# Substitutions in a minibinder against an Rrf2 family regulator

The target is an Rrf2 family transcriptional regulator from Chloroflexota.

Target sequence: MYIPMQVDYGVRALVDLAKNQSMSPIKASEIANRQNIPQPYLSKLLVTLQQKGLTKSETGPNGGHSLVAKPDEINLNMIMNHLGSPLNLLECIKAPDTCKKTSCCEQRPVWQKVEKAVSDVLNSTTISDLIN

Starting binder sequence: DEEEEDEEEELEEQIRFAMRIIRFLQRILRFLRRLMNRNGGGPSKRLRREFRKLEKIEEIIIRIMIRLMARRRRQN

Predicted starting complex, target first:
């Protein structure tokens, strides 16, 4: 399992918008340049982020992109879910859950605890936490 | 013999599962570390604390894996 590139780029874009809210609306080219994101890829990400209610766009020469959601309300788990990579440790492992072996059944709660701990960190880590 | 073979299969499955958890945690930790470093000023105290929790969990799983591997060597 890995973190898709679009999650990383999405976080970069949202951090950039949060840092530069006073300059909103912000052009996609400015975000792409500051964050080193390929602009065609960023444009697609911004459409998705708008569809999910996190950003808005304005057309015209003074147009661009702005945050709608508050930075302290956008967490990493939301970004992972919106950009297409939900966290699921058990699905990734495909462990045989027949419970016919005692040690397998005893170890499963430990592994579920790990998944929950990671999920808790992703849910509690917001765009605000990533802004200086 | 059958019980011994079942125990070996179970031990191997636990080792493989622990390895997958460790690799998963390492990828998450690498991702979080990269995010925390990009902004130059360092992460919030809360984020450092959450990051440290995951590091401690990784350490525990690594210790479990080492014990399982030592047990496998004694059986082989």
């Amino acid at each position: 399992m890995y973190i898709p590139m679009q999650v990383d780029y999405g976080v970069r874009a949202l951090v950039d918008l949060a840092k530069n809210q006073s300059m909103s609306p912000i052009k996609a080219s400015e975000i792409a340049n500051r964050q080193n994101i390929p602009q065609p890829y960023l444009s697609k990400l911004l459409v998705t982020l708008q569809q999910k209610g996190l950003t808005k766009s304005e057309t015209g020469p003074n147009g661009g992109h702005s945050l709608v959601a508050k930075p302290d309300e956008i967490n990493l788990n939301m970004i992972m879910n919106h950009l297409g990579s939900p966290l699921n440790l058990l699905e990734c492992i495909k462990a045989p859950d027949t419970c016919k072996k005692t040690s397998c059944c005893e170890q499963r709660p430990v592994w579920q605890k790990v998944e929950k701990a990671v999920s808790d960190v992703l849910n509690s880590t917001t765009i605000s936490d990533l802004i200086n | 013999d059958e019980e011994e073979e079942d125990e070996e299969e179970e031990l191997e499955e636990q080792i493989r599962f622990a390895m997958r958890i460790i690799r998963f945690l390492q990828r998450i930790l690498r991702f979080l570390r990269r995010l925390m470093n990009r902004n130059g000023g360092g992460p919030s105290k809360r984020l450092r604390r959450e990051f440290r929790k995951l590091e401690k969990i990784e350490e525990i799983i690594i210790r479990i894996m080492i014990r399982l591997m030592a047990r496998r060597r004694r059986q082989n």

Every structure and outcome here is a prediction, and none rests on measured binding.

## G41M and I64L

In the binder, loop residue G41 grazes target N132, while I64 on helix 2 makes no lasting contact. How does G41M with I64L compare with the starting design?

Result: The variant scores above it and becomes the parent sequence, the best design so far. M41 rests against target N132, binder M36 gains target L130, and L64 stays clear. The new loop side chain may help, but neither substitution is tested alone.

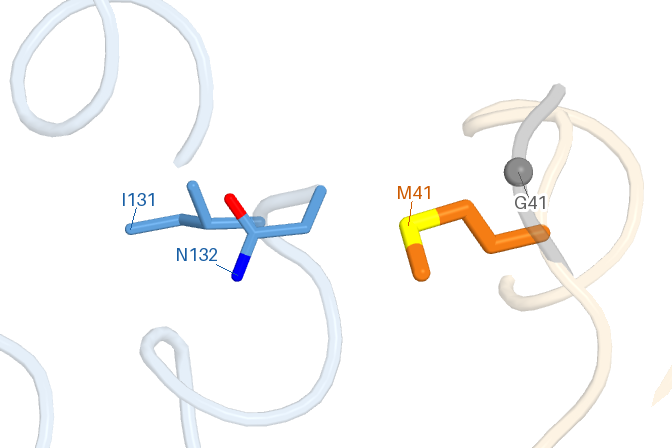
G41M near target I131 and N132, with the old side chain gray, the new one orange and target residues blue. Throughout, dashed lines are the polar contacts of just the one model drawn; the text counts only contacts that most of the models share.

## E50N

Binder E50, on helix 2, lies against target V121. What does a shorter, neutral side chain do here?

Result: The variant is level with the parent sequence, which stays. N50 keeps V121 and hydrogen-bonds to target S124 and T125. Lost helix 1 contacts with target V110 and V114 may offset that gain.

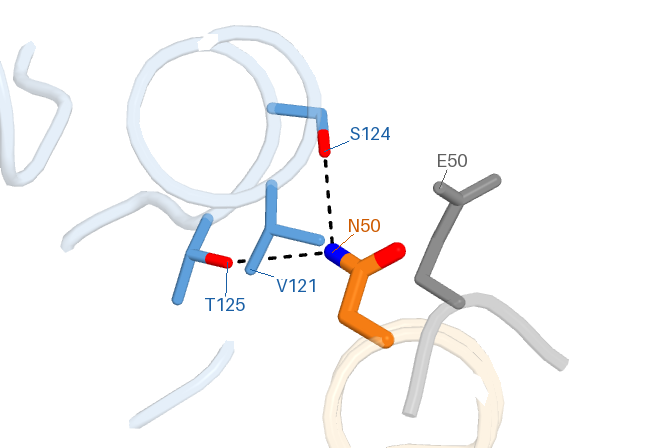
E50N with target V121, S124 and T125.

## E13R and R38I

On binder helix 1, E13 brushes target S103 and Q107, and R38 lies against the similarly positive target R12. How do E13R and R38I fare?

Result: Binding is predicted to weaken, so both are dropped. I38 still meets R12, and R13 only skims target K101. Any relief from charge repulsion seems outweighed, perhaps by the loss of binder contacts with target V110 and L130.

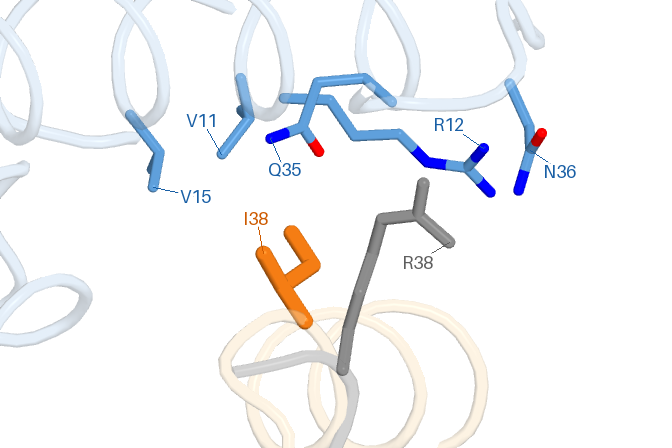
R38I with target V11, R12, V15 and Q35.

## F24L and I57V

Binder F24, on helix 1, contacts target M1, L89, V114 and V118, while I57 on helix 2 just reaches V114 and A117. What follows from shrinking both?

Result: This variant scores above the parent sequence and replaces it. L24 keeps M1 and L89, V57 settles against V114, and binder Q14 gains hydrogen bonds to target S103 and Q107. Smaller side chains may let the helices seat better.

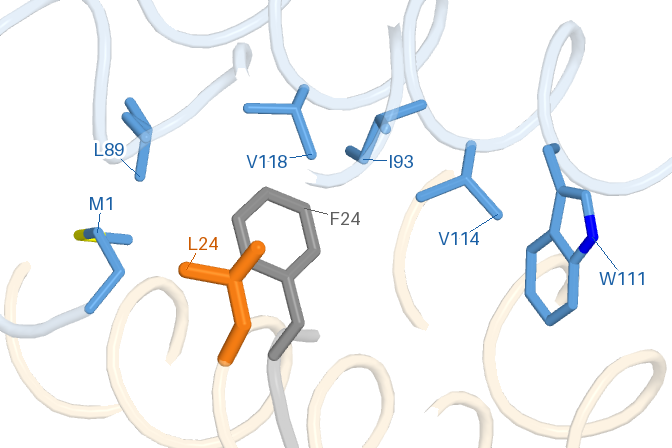
F24L with target M1, L89, V114 and V118.

## L54R and L64Y

On binder helix 2, L54 covers target A117, V118 and V121, and L64 now meets target Q107 and W111. What is the effect of L54R with L64Y?

Result: The variant scores far below the parent sequence and is discarded. Its placement on the target is too uncertain to assign contacts. Burying a charge in the nonpolar patch at position 54 is a plausible cause, though the larger tyrosine could contribute.

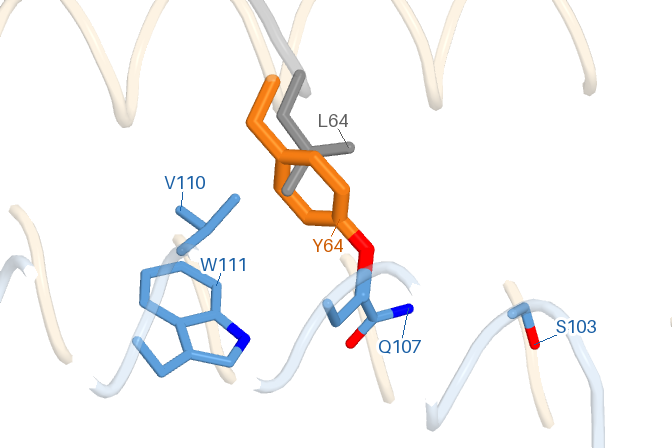
L64Y with target S103, Q107, V110 and W111.

## L25Q

Binder L25, on helix 1, lightly touches target V114 and V118. Does its nonpolar character matter?

Result: L25Q is predicted to weaken binding and is not kept. Q25 holds no persistent target contact. A polar amide probably suits this hydrophobic neighborhood poorly, or offers less support to the binder's own fold.

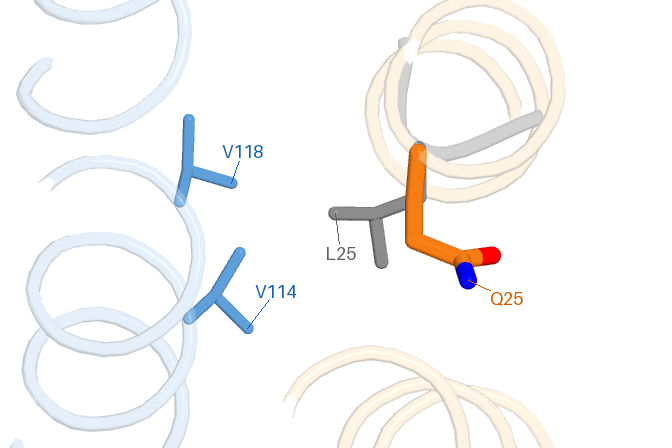
L25Q with target V114 and V118.

## L24F and L68N

Binder L24 sits against target M1 and L89, and L68 on helix 2 grazes target Q107. What happens when phenylalanine returns alongside L68N?

Result: The pair scores below the parent sequence, which stands. F24 adds target L87 and V118, while N68 remains at the fringe of Q107. The ring may fit less comfortably despite its reach, or asparagine may destabilize the helix.

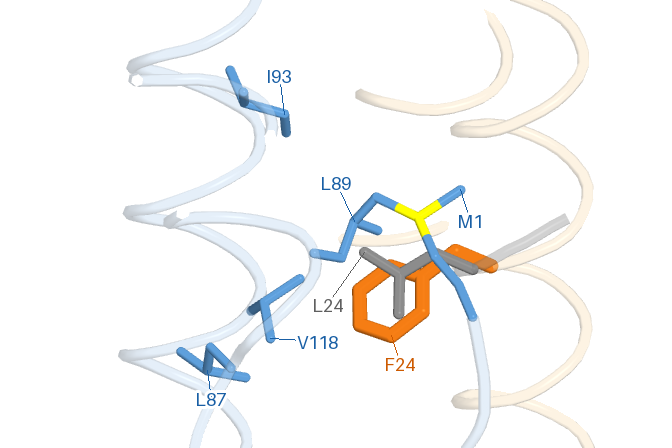
L24F with target M1, L87, L89 and V118.

## R38P and E50Q

Binder R38 lies along target R12 and now hydrogen-bonds to target Q35. Binder E50 meets target V121, close to the negative D120. How do R38P and E50Q, which remove both like-charge pairings, perform?

Result: A large weakening of binding is predicted, and neither is kept. P38 loses hold of the target, and nearby binder M36 and M41 lose contacts too. Q50 retains V121 and hydrogen-bonds to target S124. Since E50N is tolerated, the likelier cause is proline, which can distort a helix.

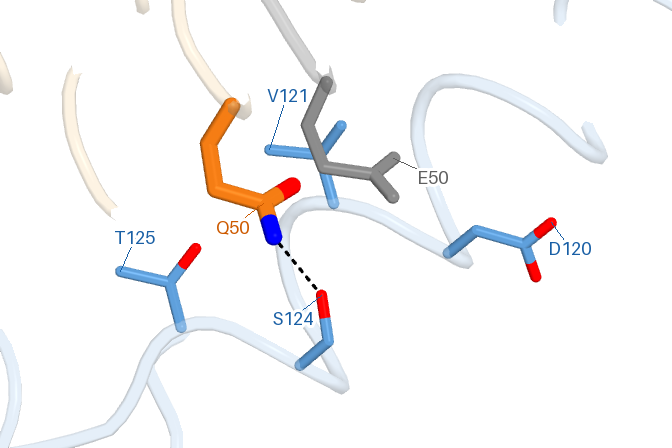
E50Q with target D120, V121, S124 and T125.

## M41A and I60Q

Binder M41 rests on target N132, and I60 on helix 2 contacts target V110. What do M41A and I60Q change?

Result: Predicted binding is essentially unchanged, and the parent sequence remains. A41 still meets N132, while Q60 only brushes target K113. Neither position seems to need a large hydrophobic side chain.

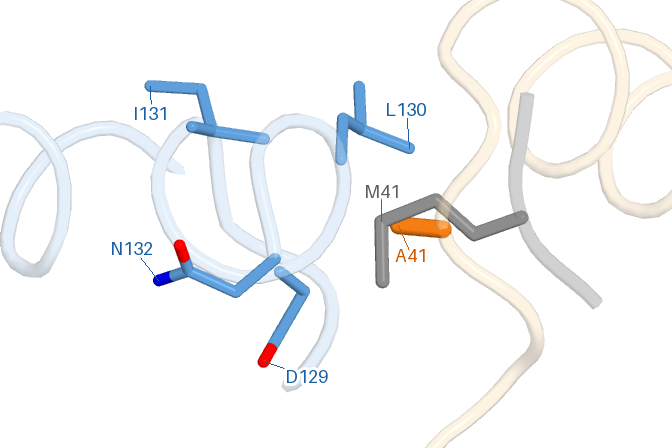
M41A with target D129, L130, I131 and N132.

## L68R

Binder L68 sits at the interface edge, just reaching target Q107. How does arginine do there?

Result: L68R scores below the parent sequence and is set aside. R68 only skims target S103 and Q107, and binder L64 loses target W111. Leucine may help position this part of helix 2, which would also fit the variant containing L68N.

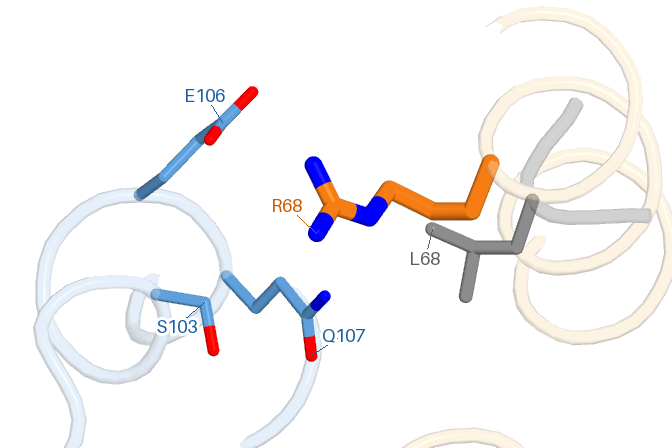
L68R with target S103, E106 and Q107.

## L24Y

Binder L24 contacts the nonpolar target residues M1 and L89. What does tyrosine alone do here?

Result: The prediction is weaker binding, so leucine stays. Y24 also reaches target L87 and V118, but binder I60 loses target V110. Together with the phenylalanine variants, this suggests that an aromatic ring is too bulky for the best fit.

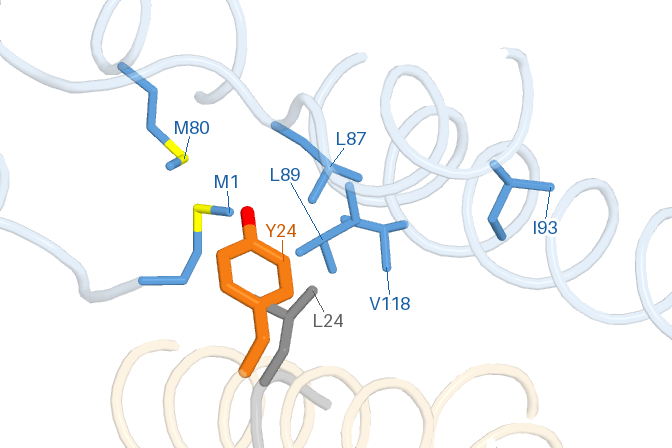
L24Y with target M1, L87, L89 and V118.

## M36F

Binder M36, near the end of helix 1, leans on target L130. How does an aromatic ring fare at this position?

Result: M36F is predicted to strengthen binding, making this variant the parent sequence. F36 spans target T125, D129 and L130, and binder L47 gains target S124. The broad ring probably covers this surface more fully than flexible methionine does.

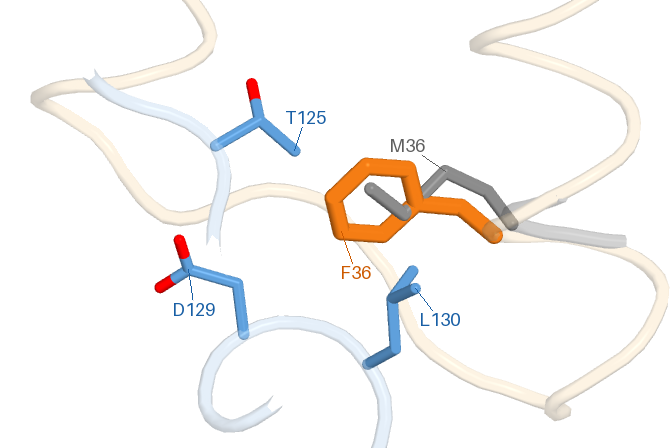
M36F with target T125, D129 and L130.

## L25I and M41L

Binder L25 grazes target V114 and V118, while M41 now lies across target L130, I131 and N132. What comes of these two conservative substitutions?

Result: The variant ties with the parent sequence and is not adopted. L41 keeps methionine's partners, and I25 has no regular target contact. Since isoleucine is tolerated where glutamine is not, nonpolar character seems to matter more than direct contact at position 25.

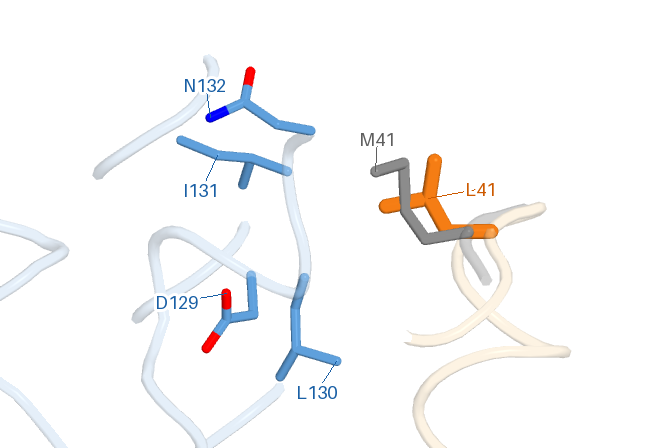
M41L with target D129, L130, I131 and N132.

## I21A and R38L

Binder I21, on helix 1, contacts target W111 and V114, while R38 lies on target R12 and hydrogen-bonds to Q35. What is the outcome of I21A with R38L?

Result: The variant falls below the parent sequence and is dropped. A21 keeps W111 but loses V114. L38 cannot form arginine's hydrogen bonds and only brushes target D8 and R12. Either loss could account for the decline.

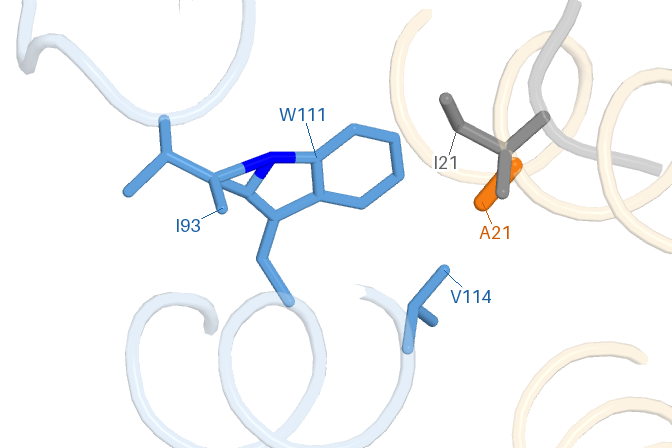
I21A with target I93, W111 and V114.

## I60E

Binder I60 now makes only glancing contact with target V110. What does a negative charge do here?

Result: No clear change in binding is predicted, and the parent sequence stays. E60 forms a salt bridge with target K113. At an interface edge, such a pairing may barely repay the cost of displacing water.

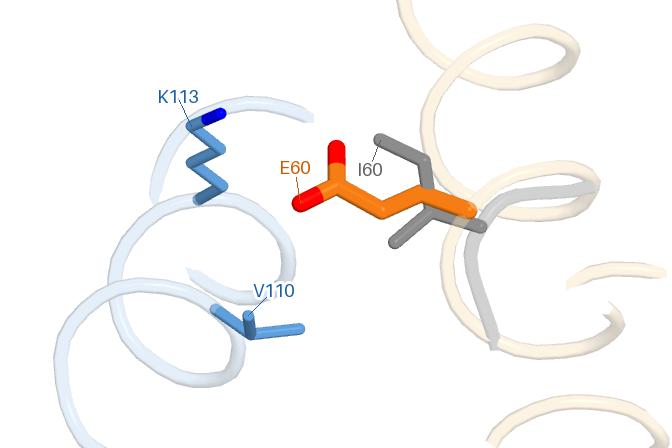
I60E with target V110 and K113.

## D6Y

Binder D6, early in helix 1, has no consistent target partner. Does tyrosine make a difference?

Result: D6Y scores about the same as the parent sequence and is not carried forward. Y6 just reaches target K100, probably too lightly to matter.

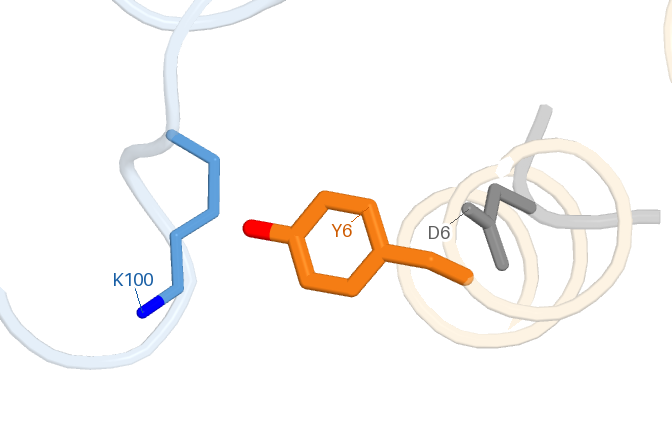
D6Y with target K100.

## The final design

The best design carries F24L, M36F, G41M, I57V and I64L. It scores far above the starting design, and its interface is predicted with confidence.

Final binder sequence: DEEEEDEEEELEEQIRFAMRIIRLLQRILRFLRRLFNRNGMGPSKRLRREFRKLEKVEEIIIRLMIRLMARRRRQN

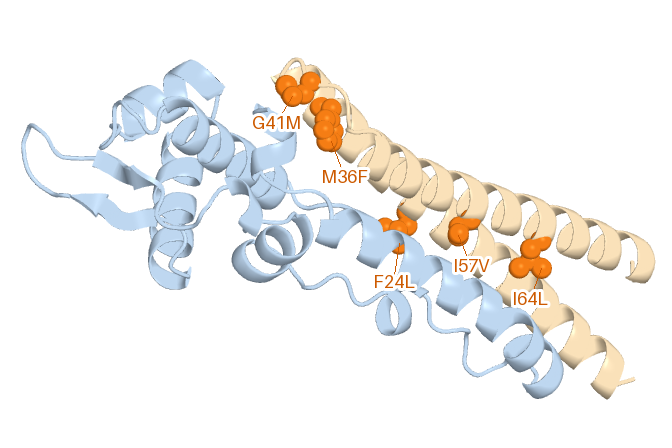
The final complex, with the target pale blue, the binder pale orange and side chains that differ from the start as orange spheres.

## What this target wants from a binder

The predictions favor a hydrophobic face built from both binder helices. Binder F17, I21, I28, L32, L54, V57, I61 and L64 cover the target stretch from W111 to V121, while F31 meets target I3 and L35 meets target V11, L76 and L130. Many of these are untested individually, so their roles are inferred from the modelled complex.

Side-chain size appears to matter locally. Binder position 36 favors phenylalanine against target T125, D129 and L130, whereas position 24 does better with leucine than with an aromatic ring. Position 25 favors an aliphatic residue and position 68 leucine, despite their light contact.

Polar contacts line the edges, where binder Q14 hydrogen-bonds to target S103 and Q107 and binder R46 pairs with target D129. Binder R38, which hydrogen-bonds to target Q35, seems worth keeping despite the nearby target R12. Every variant replacing it scores lower, although each includes another substitution.

Binder positions 6, 41, 50 and 60 tolerate some variety, and added polar bonds at 50 or 60 bring no predicted gain. The largest predicted losses argue against proline at 38 and against combining arginine at 54 with tyrosine at 64.